# A minibinder on the helices of TTC28

Our starting design is a 64-residue minibinder that lays its first and third helices against TTC28, a protein from the lancelet Branchiostoma lanceolatum, of which we may be seeing just one domain.

Here is the target: MHRKQLHSPRTAIQYYEQHLALARQLMDRHEEGLAYNNLGLAHYEMGEYETALEWHQKHLKMSQESGDKTAQITAHQNIAASYGALGKLDLARSHYQSAMTIAMETGDKQEQEDIARSLGKLQ

And here is the starting binder: MSRQEQFLEFAVFVSNLSSSGASPERRREYREELEEIARNGPGDPFTPRQKRFLLRLIPKLFPR

The predicted pose of the binder on its target:
């Protein structure tokens, strides 16, 4: 996970929260989903895994409502990583398996390989 | 500064400026200036999706 921070992690979160508010104001579900994802990643980088999980679950819900399969794969992977960091390995595995199912449906071989690597590292 | 950083900083700046209490005439000037920056800012700093977001945001915060 190689995410460039804006400034400090706290400053980056402030910008992402304002981005989220503006996306909601415009009812822009794509930008709203990006804000959820960025907030989840920022909290994960700070070791706030339960908070990261909450944001990534919002991202998953939004991507499911919109039918965005790529976003669903991403959200499941990030939920799995968050559960993995919390030591909840069965839940992490379950979410990586959900991401794999979707990646197989879309035919994205690269995502399938990436998810398989993550599953292998989990054990 | 990355495109994502420039976009977020600009979007926040737009939002803060809309709350500044400027006169109606100054707000109209802001709208025109901000829309020009979103379309044609130096170095073309925004992706097409970011431009669409900004060009929907600015009129909403600075109505004519």
């Amino acid at each position: 996970m190689h995410r460039k921070q804006l400034h400090s992690p706290r400053t980056a979160i402030q910008y992402y929260e304002q981005h989220l508010a503006l996306a909601r104001q415009l009812m822009d579900r794509h930008e709203e989903g990006l804000a959820y994802n960025n907030l989840g990643l920022a909290h994960y980088e700070m070791g706030e895994y339960e908070t990261a999980l909450e944001w990534h679950q919002k991202h998953l819900k939004m991507s499911q409502e919109s039918g965005d399969k790529t976003a669903q794969i991403t959200a499941h992977q990030n939920i799995a990583a968050s559960y993995g960091a919390l030591g909840k390995l069965d839940l992490a595995r379950s979410h990586y398996q959900s991401a794999m199912t979707i990646a197989m449906e879309t035919g994205d071989k690269q995502e399938q390989e990436d998810i398989a690597r993550s599953l292998g590292k989990l054990q | 500064m990355s495109r994502q950083e420039q976009f977020l900083e600009f979007a926040v700046f737009v939002s803060n400026l809309s709350s500044s209490g400027a006169s109606p005439e100054r707000r109209r000037e802001y709208r025109e200036e901000l829309e020009e920056i979103a379309r044609n800012g130096p170095g073309d700093p925004f992706t097409p999706r970011q431009k669409r977001f900004l060009l929907r945001l600015i009129p909403k915060l600075f109505p004519r």

On binder helix 1, L8, E9, V12 and S15 cover the target's Y15, Y16, Q18, H19 and L22, while E5 reaches the target's L6. On helix 3, R49, F53, R56, L57 and K60 cover the target from L22 to E31.

Every structure and outcome we discuss is a model's prediction, plausible but never measured. Substitutions are always in the binder, and each variant is compared with the reference, the best design so far.

## The two contact helices

Should the binder carry R56Q and K60Q, its predicted affinity falls. R56 makes a salt bridge with the target's D28 and a hydrogen bond to the backbone of L26; glutamine keeps only the packing against L26. Q60 gains a hydrogen bond to the target's Q25, but the binder's R49 loses its own to H30. Removing positive charge near an acidic residue may be the cost.

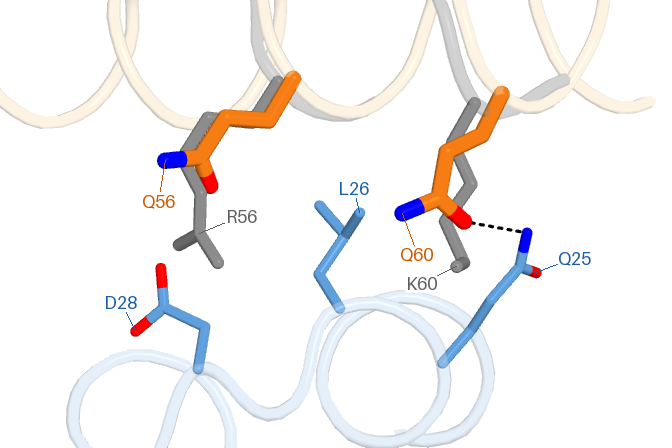
R56Q and K60Q beside the target's Q25, L26 and D28, with old side chains gray, new ones orange and target residues blue. In every panel, a dashed line is a polar contact in that particular model; the text counts only contacts that most of the models share.

With V12H and L57W, the modelled grip is far worse. In the reference, V12 rests on the target's Y15 and Q18, and L57 on its L22 and L26. The variant has no reliable placement. Crowding is possible, but we cannot separate the two substitutions.

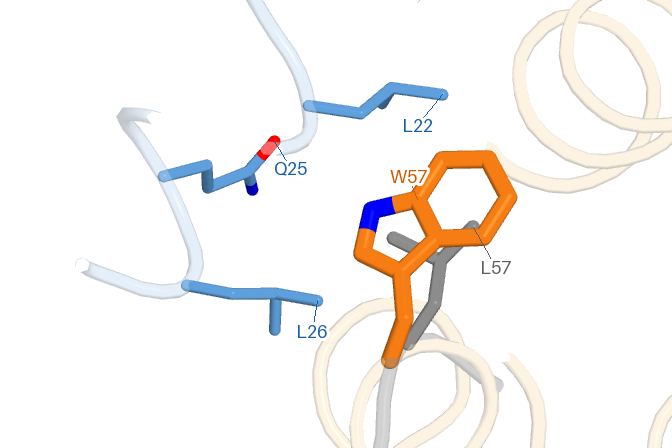
L57W, overlaid on the earlier pose, with the target's L22, Q25 and L26.

Let's talk about F13V with N16R. The pair hurts predicted binding. Position 13 has no consistent contact before or after, and position 16 gives up only a faint touch on the target's Q18, so the contacts explain little.

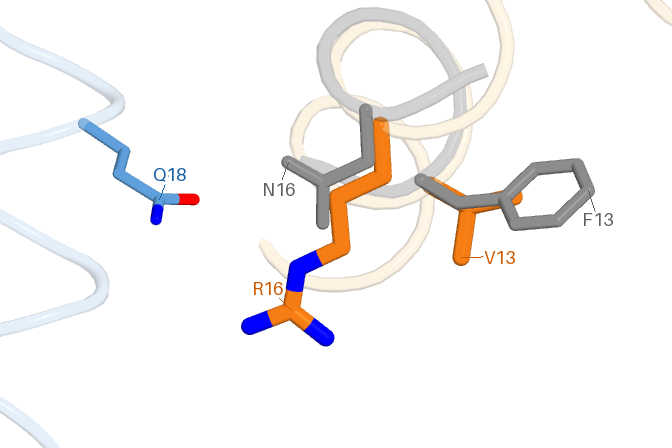
N16R and F13V with the target's Q18.

Should the binder carry R49W and L57V, we expect affinity to drop sharply. The model can no longer dock it with confidence. Tryptophan may be a poor replacement for the arginine that hydrogen-bonds to the target's H30, and valine may fall short of its L22 and L26.

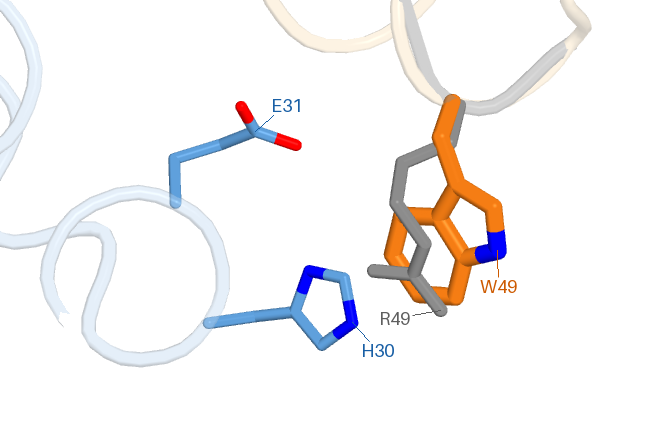
R49W, superimposed on the earlier pose, with the target's H30 and E31.

With E9D alone, the predicted grip is much weaker. E9 lies against the target's Y15, and with aspartate the whole pose becomes uncertain. The charge is unchanged, so perhaps the ring needs nonpolar surface that aspartate lacks.

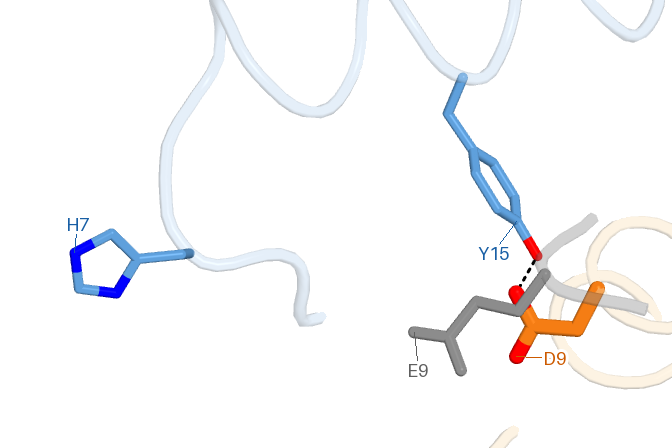
E9D with the target's H7 and Y15.

Now consider S15D with N16E. Together they help predicted binding, and this variant becomes the reference. Position 15 still sits against the target's L22, and 16 still grazes Q18. Added negative charge might matter, but the contacts offer no explanation.

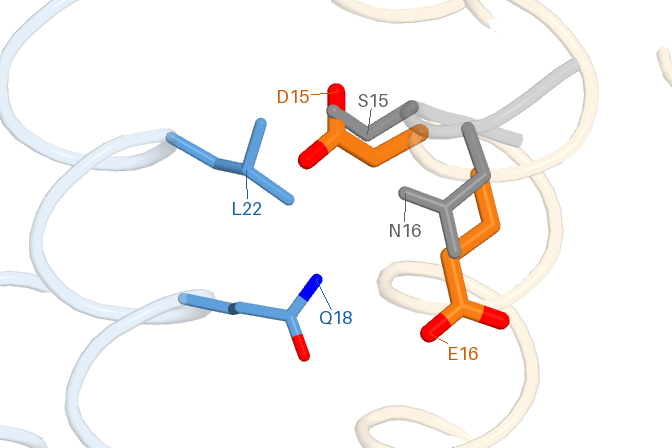
S15D and N16E with the target's Q18 and L22.

## The rim and the hydrophobic centre

Should the binder carry E5Y and R52Y, its computed affinity falls a long way. Neither position holds a steady contact in this reference or in the variant. Yet the binder shifts, and its R56 loses the hydrogen bond to the target's L26 backbone, which suggests an indirect effect.

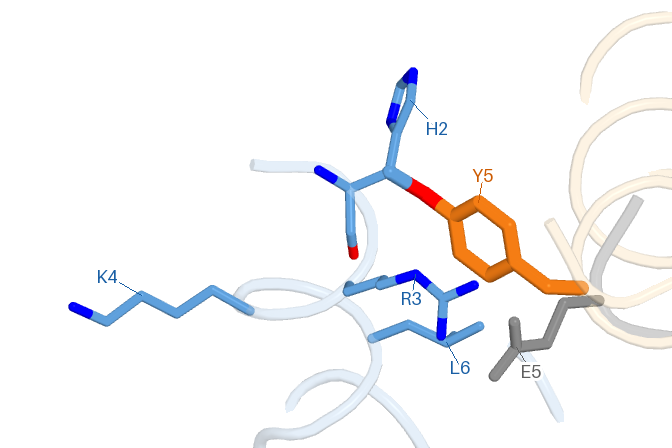
E5Y with the target's H2, R3, K4 and L6.

With K60R, the modelled grip is about the same, and we keep lysine. Packing against the target's Q25 gives way to a hydrogen bond to its backbone, while the binder's L8 loses contact with Y15. Either long, basic side chain seems to serve.

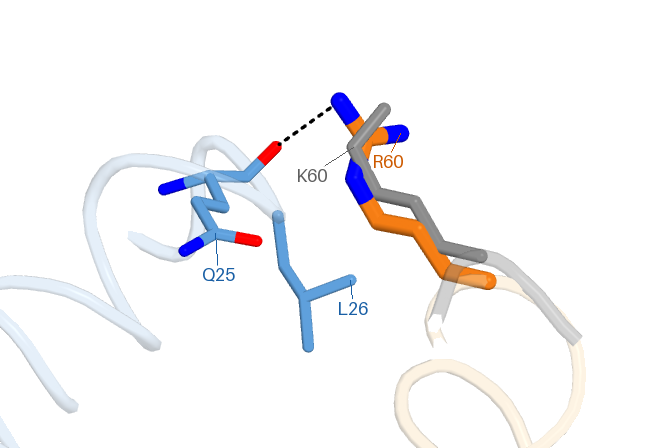
K60R with the target's Q25 and L26.

Let's turn to F53L. It badly hurts predicted binding. The phenylalanine nestles among the target's L22, A23, L26, D28 and E31, and with leucine no dependable pose emerges. Hydrophobicity alone apparently cannot replace that broad, flat ring.

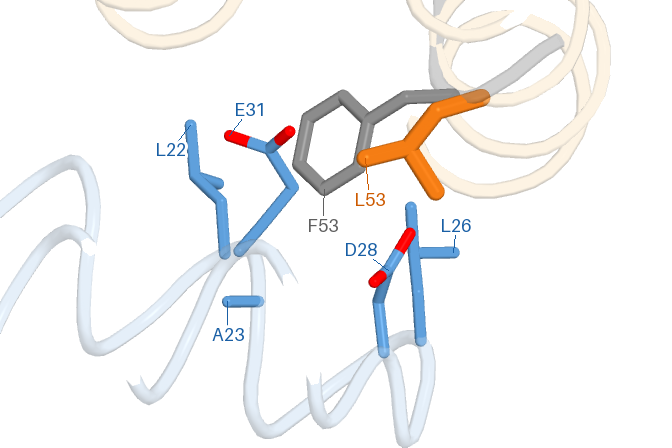
F53L, placed on the earlier pose, with the target's L22, A23, L26, D28 and E31.

Should the binder carry L8R and F53M, predicted affinity plunges. Again the placement is uncertain. Arginine puts a charge where leucine meets the target's Y15, Y16 and H19, and methionine removes the ring at 53. Either could be responsible.

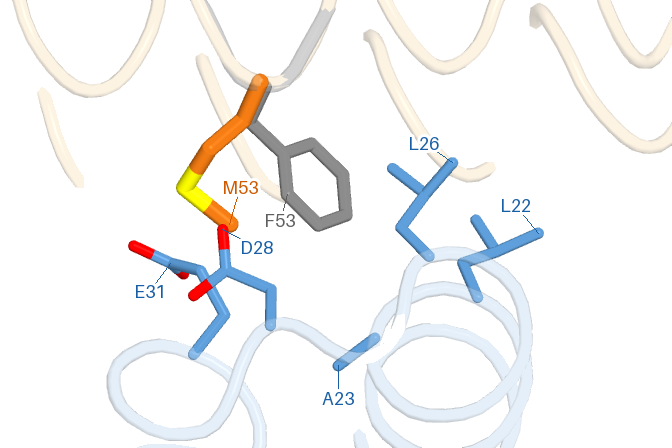
F53M, overlaid on the earlier pose, with the target's L22, A23, L26, D28 and E31.

With A11I, the binder is predicted to grip better, giving us a new reference. Alanine only brushes the target's L22, whereas isoleucine packs against both H19 and L22. The larger hydrophobic side chain probably fills spare room, outweighing the contact that the binder's L8 loses with Y15.

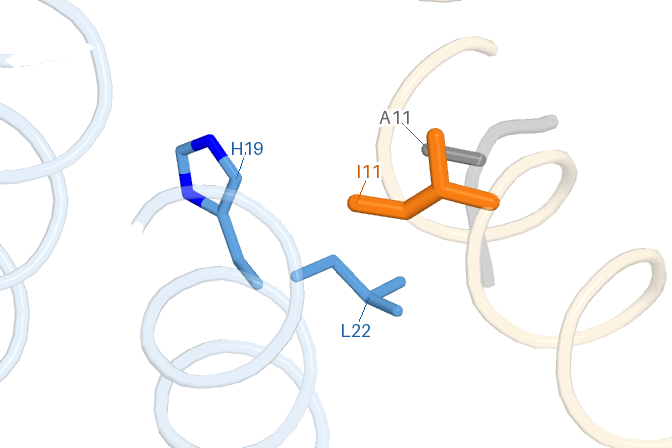
A11I with the target's H19 and L22.

## Around the target's Y15 and L26

Let's look at E9N with E16S. The pair greatly hurts predicted binding. N9 leaves the target's Y15 and hydrogen-bonds to the backbone of K4, while S16 loses the light touch on Q18. The binder's F7 picks up the target's H19, but R49 loses a salt bridge with D28. This fits the idea that short polar residues suit position 9 poorly, though E16S may contribute.

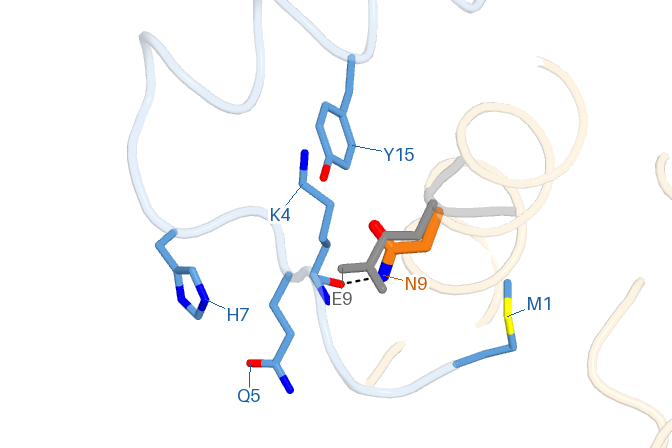
E9N with the target's M1, K4, Q5, H7 and Y15.

Should the binder carry F53L and R56Q, we expect far lower affinity. No credible pose remains. The variant gives up both the ring and the arginine that pairs with the target's D28. F53L had a similar effect alone, so it may be enough here.

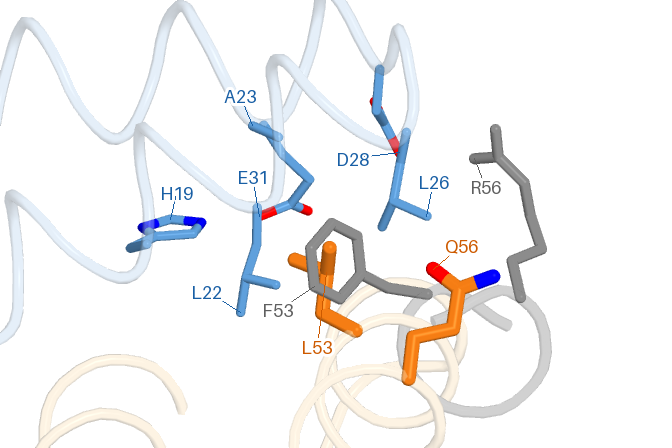
F53L and R56Q with the target's H19, L22, A23, L26, D28 and E31.

With E9V and F53Y, the computed grip is far worse. Valine keeps the contact with the target's Y15. Tyrosine gains a hydrogen bond to the target's A23 backbone but loses L22, so its hydroxyl may pull the ring out of position.

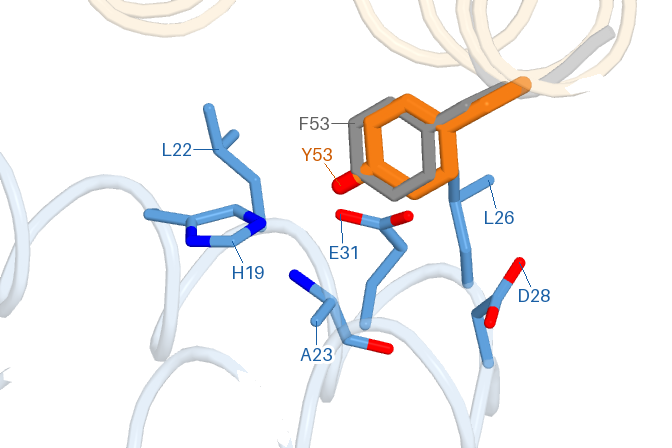
F53Y with the target's H19, L22, A23, L26, D28 and E31.

Next, take V12Y with K60I. They hurt predicted binding. Y12 still covers the target's Y15 and Q18, while I60 keeps L26 but loses Q25. The binder's F7 and E9 gain contacts with the target's H19 and L6, but R49 loses salt bridges with D28 and E31, possibly the costlier change.

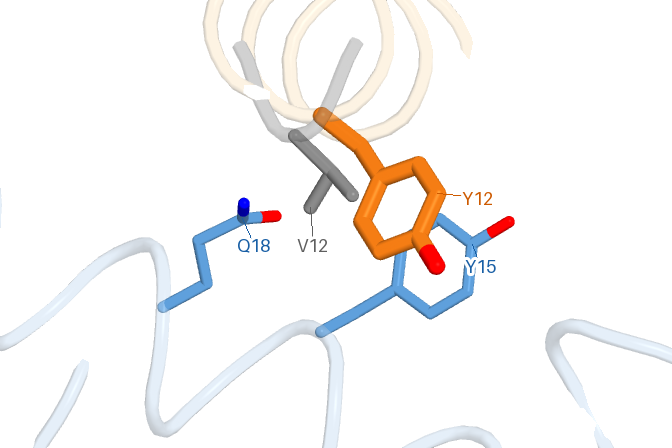
V12Y with the target's Y15 and Q18.

Should the binder carry E9V and S19K, its predicted affinity rises, and we carry both forward. Like serine, K19 makes no lasting contact, and the binder's R49 loses its salt bridge with the target's E31. Valine stays on the target's Y15, plausibly offering a better nonpolar surface, though neither substitution is tested alone. This also points to F53Y as the likelier problem in the earlier pair.

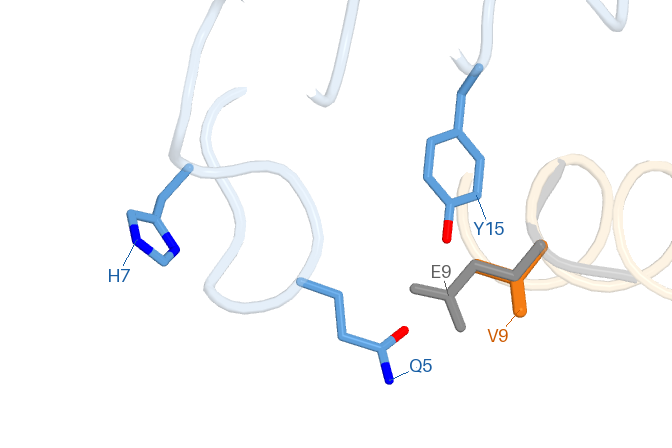
E9V with the target's Q5, H7 and Y15.

With I37E and K60R, the modelled grip is essentially unchanged, so the reference stands. Position 37, on helix 2, has no steady contact either way. R60 keeps the target's Q25 and lets go of L26, and again arginine shows no advantage.

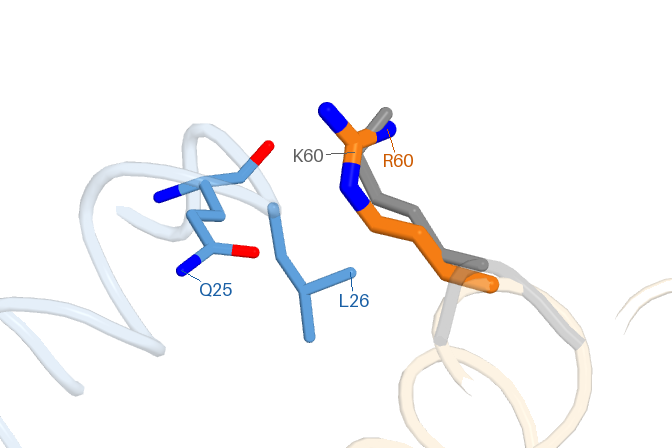
K60R with the target's Q25 and L26.

Let's talk about V12H with D15T. They leave predicted binding about the same, and we keep neither. H12 retains the packing on the target's Y15 and Q18 and adds a hydrogen bond to Q18, while T15 trades L22 for Q18. The binder's L8 regains Y15, and K60 loses Q25. Since histidine is tolerated here, L57W becomes the stronger suspect in its earlier pairing, although the background differs.

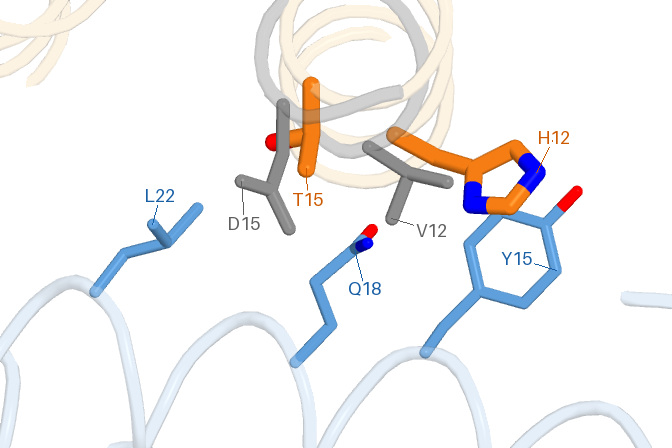
V12H and D15T with the target's Y15, Q18 and L22.

## The whole interface

The best design carries E9V, A11I, S15D, N16E and S19K. It is predicted to bind far better than the start, and its interface is modelled with confidence.

Its sequence is: MSRQEQFLVFIVFVDELSKSGASPERRREYREELEEIARNGPGDPFTPRQKRFLLRLIPKLFPR

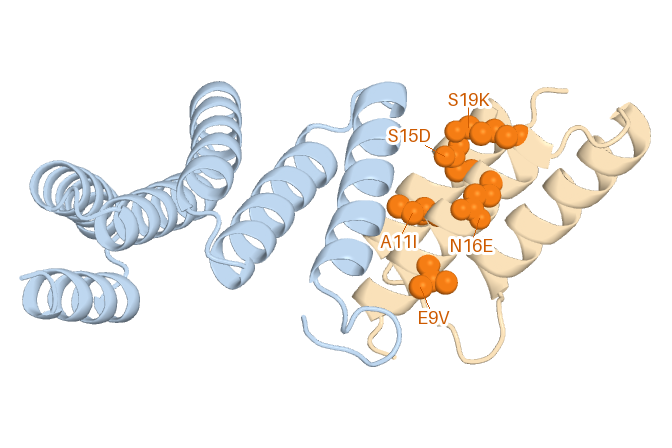
The final complex, with the target pale blue, the binder pale orange and side chains that differ from the start as orange spheres.

So what does this target want? The predictions favor phenylalanine at binder position 53, seated among the target's L22, A23, L26, D28 and E31, with leucine at 57 beside it. On helix 1, they favor isoleucine at 11 against the target's H19 and L22, leucine retained at 8, and valine at 9 against Y15, paired with K19. Position 12 appears more forgiving, and D15 and E16 help as a pair for unclear reasons.

At the rim, the predictions favor keeping arginine at 49 and 56, near the target's acidic residues, although in the final model these only pack against H30 and L26. Position 60 takes lysine or arginine. They argue against short polar residues at 9, against replacing F53 or L57, and against trusting a new hydrogen bond that comes at the expense of packing.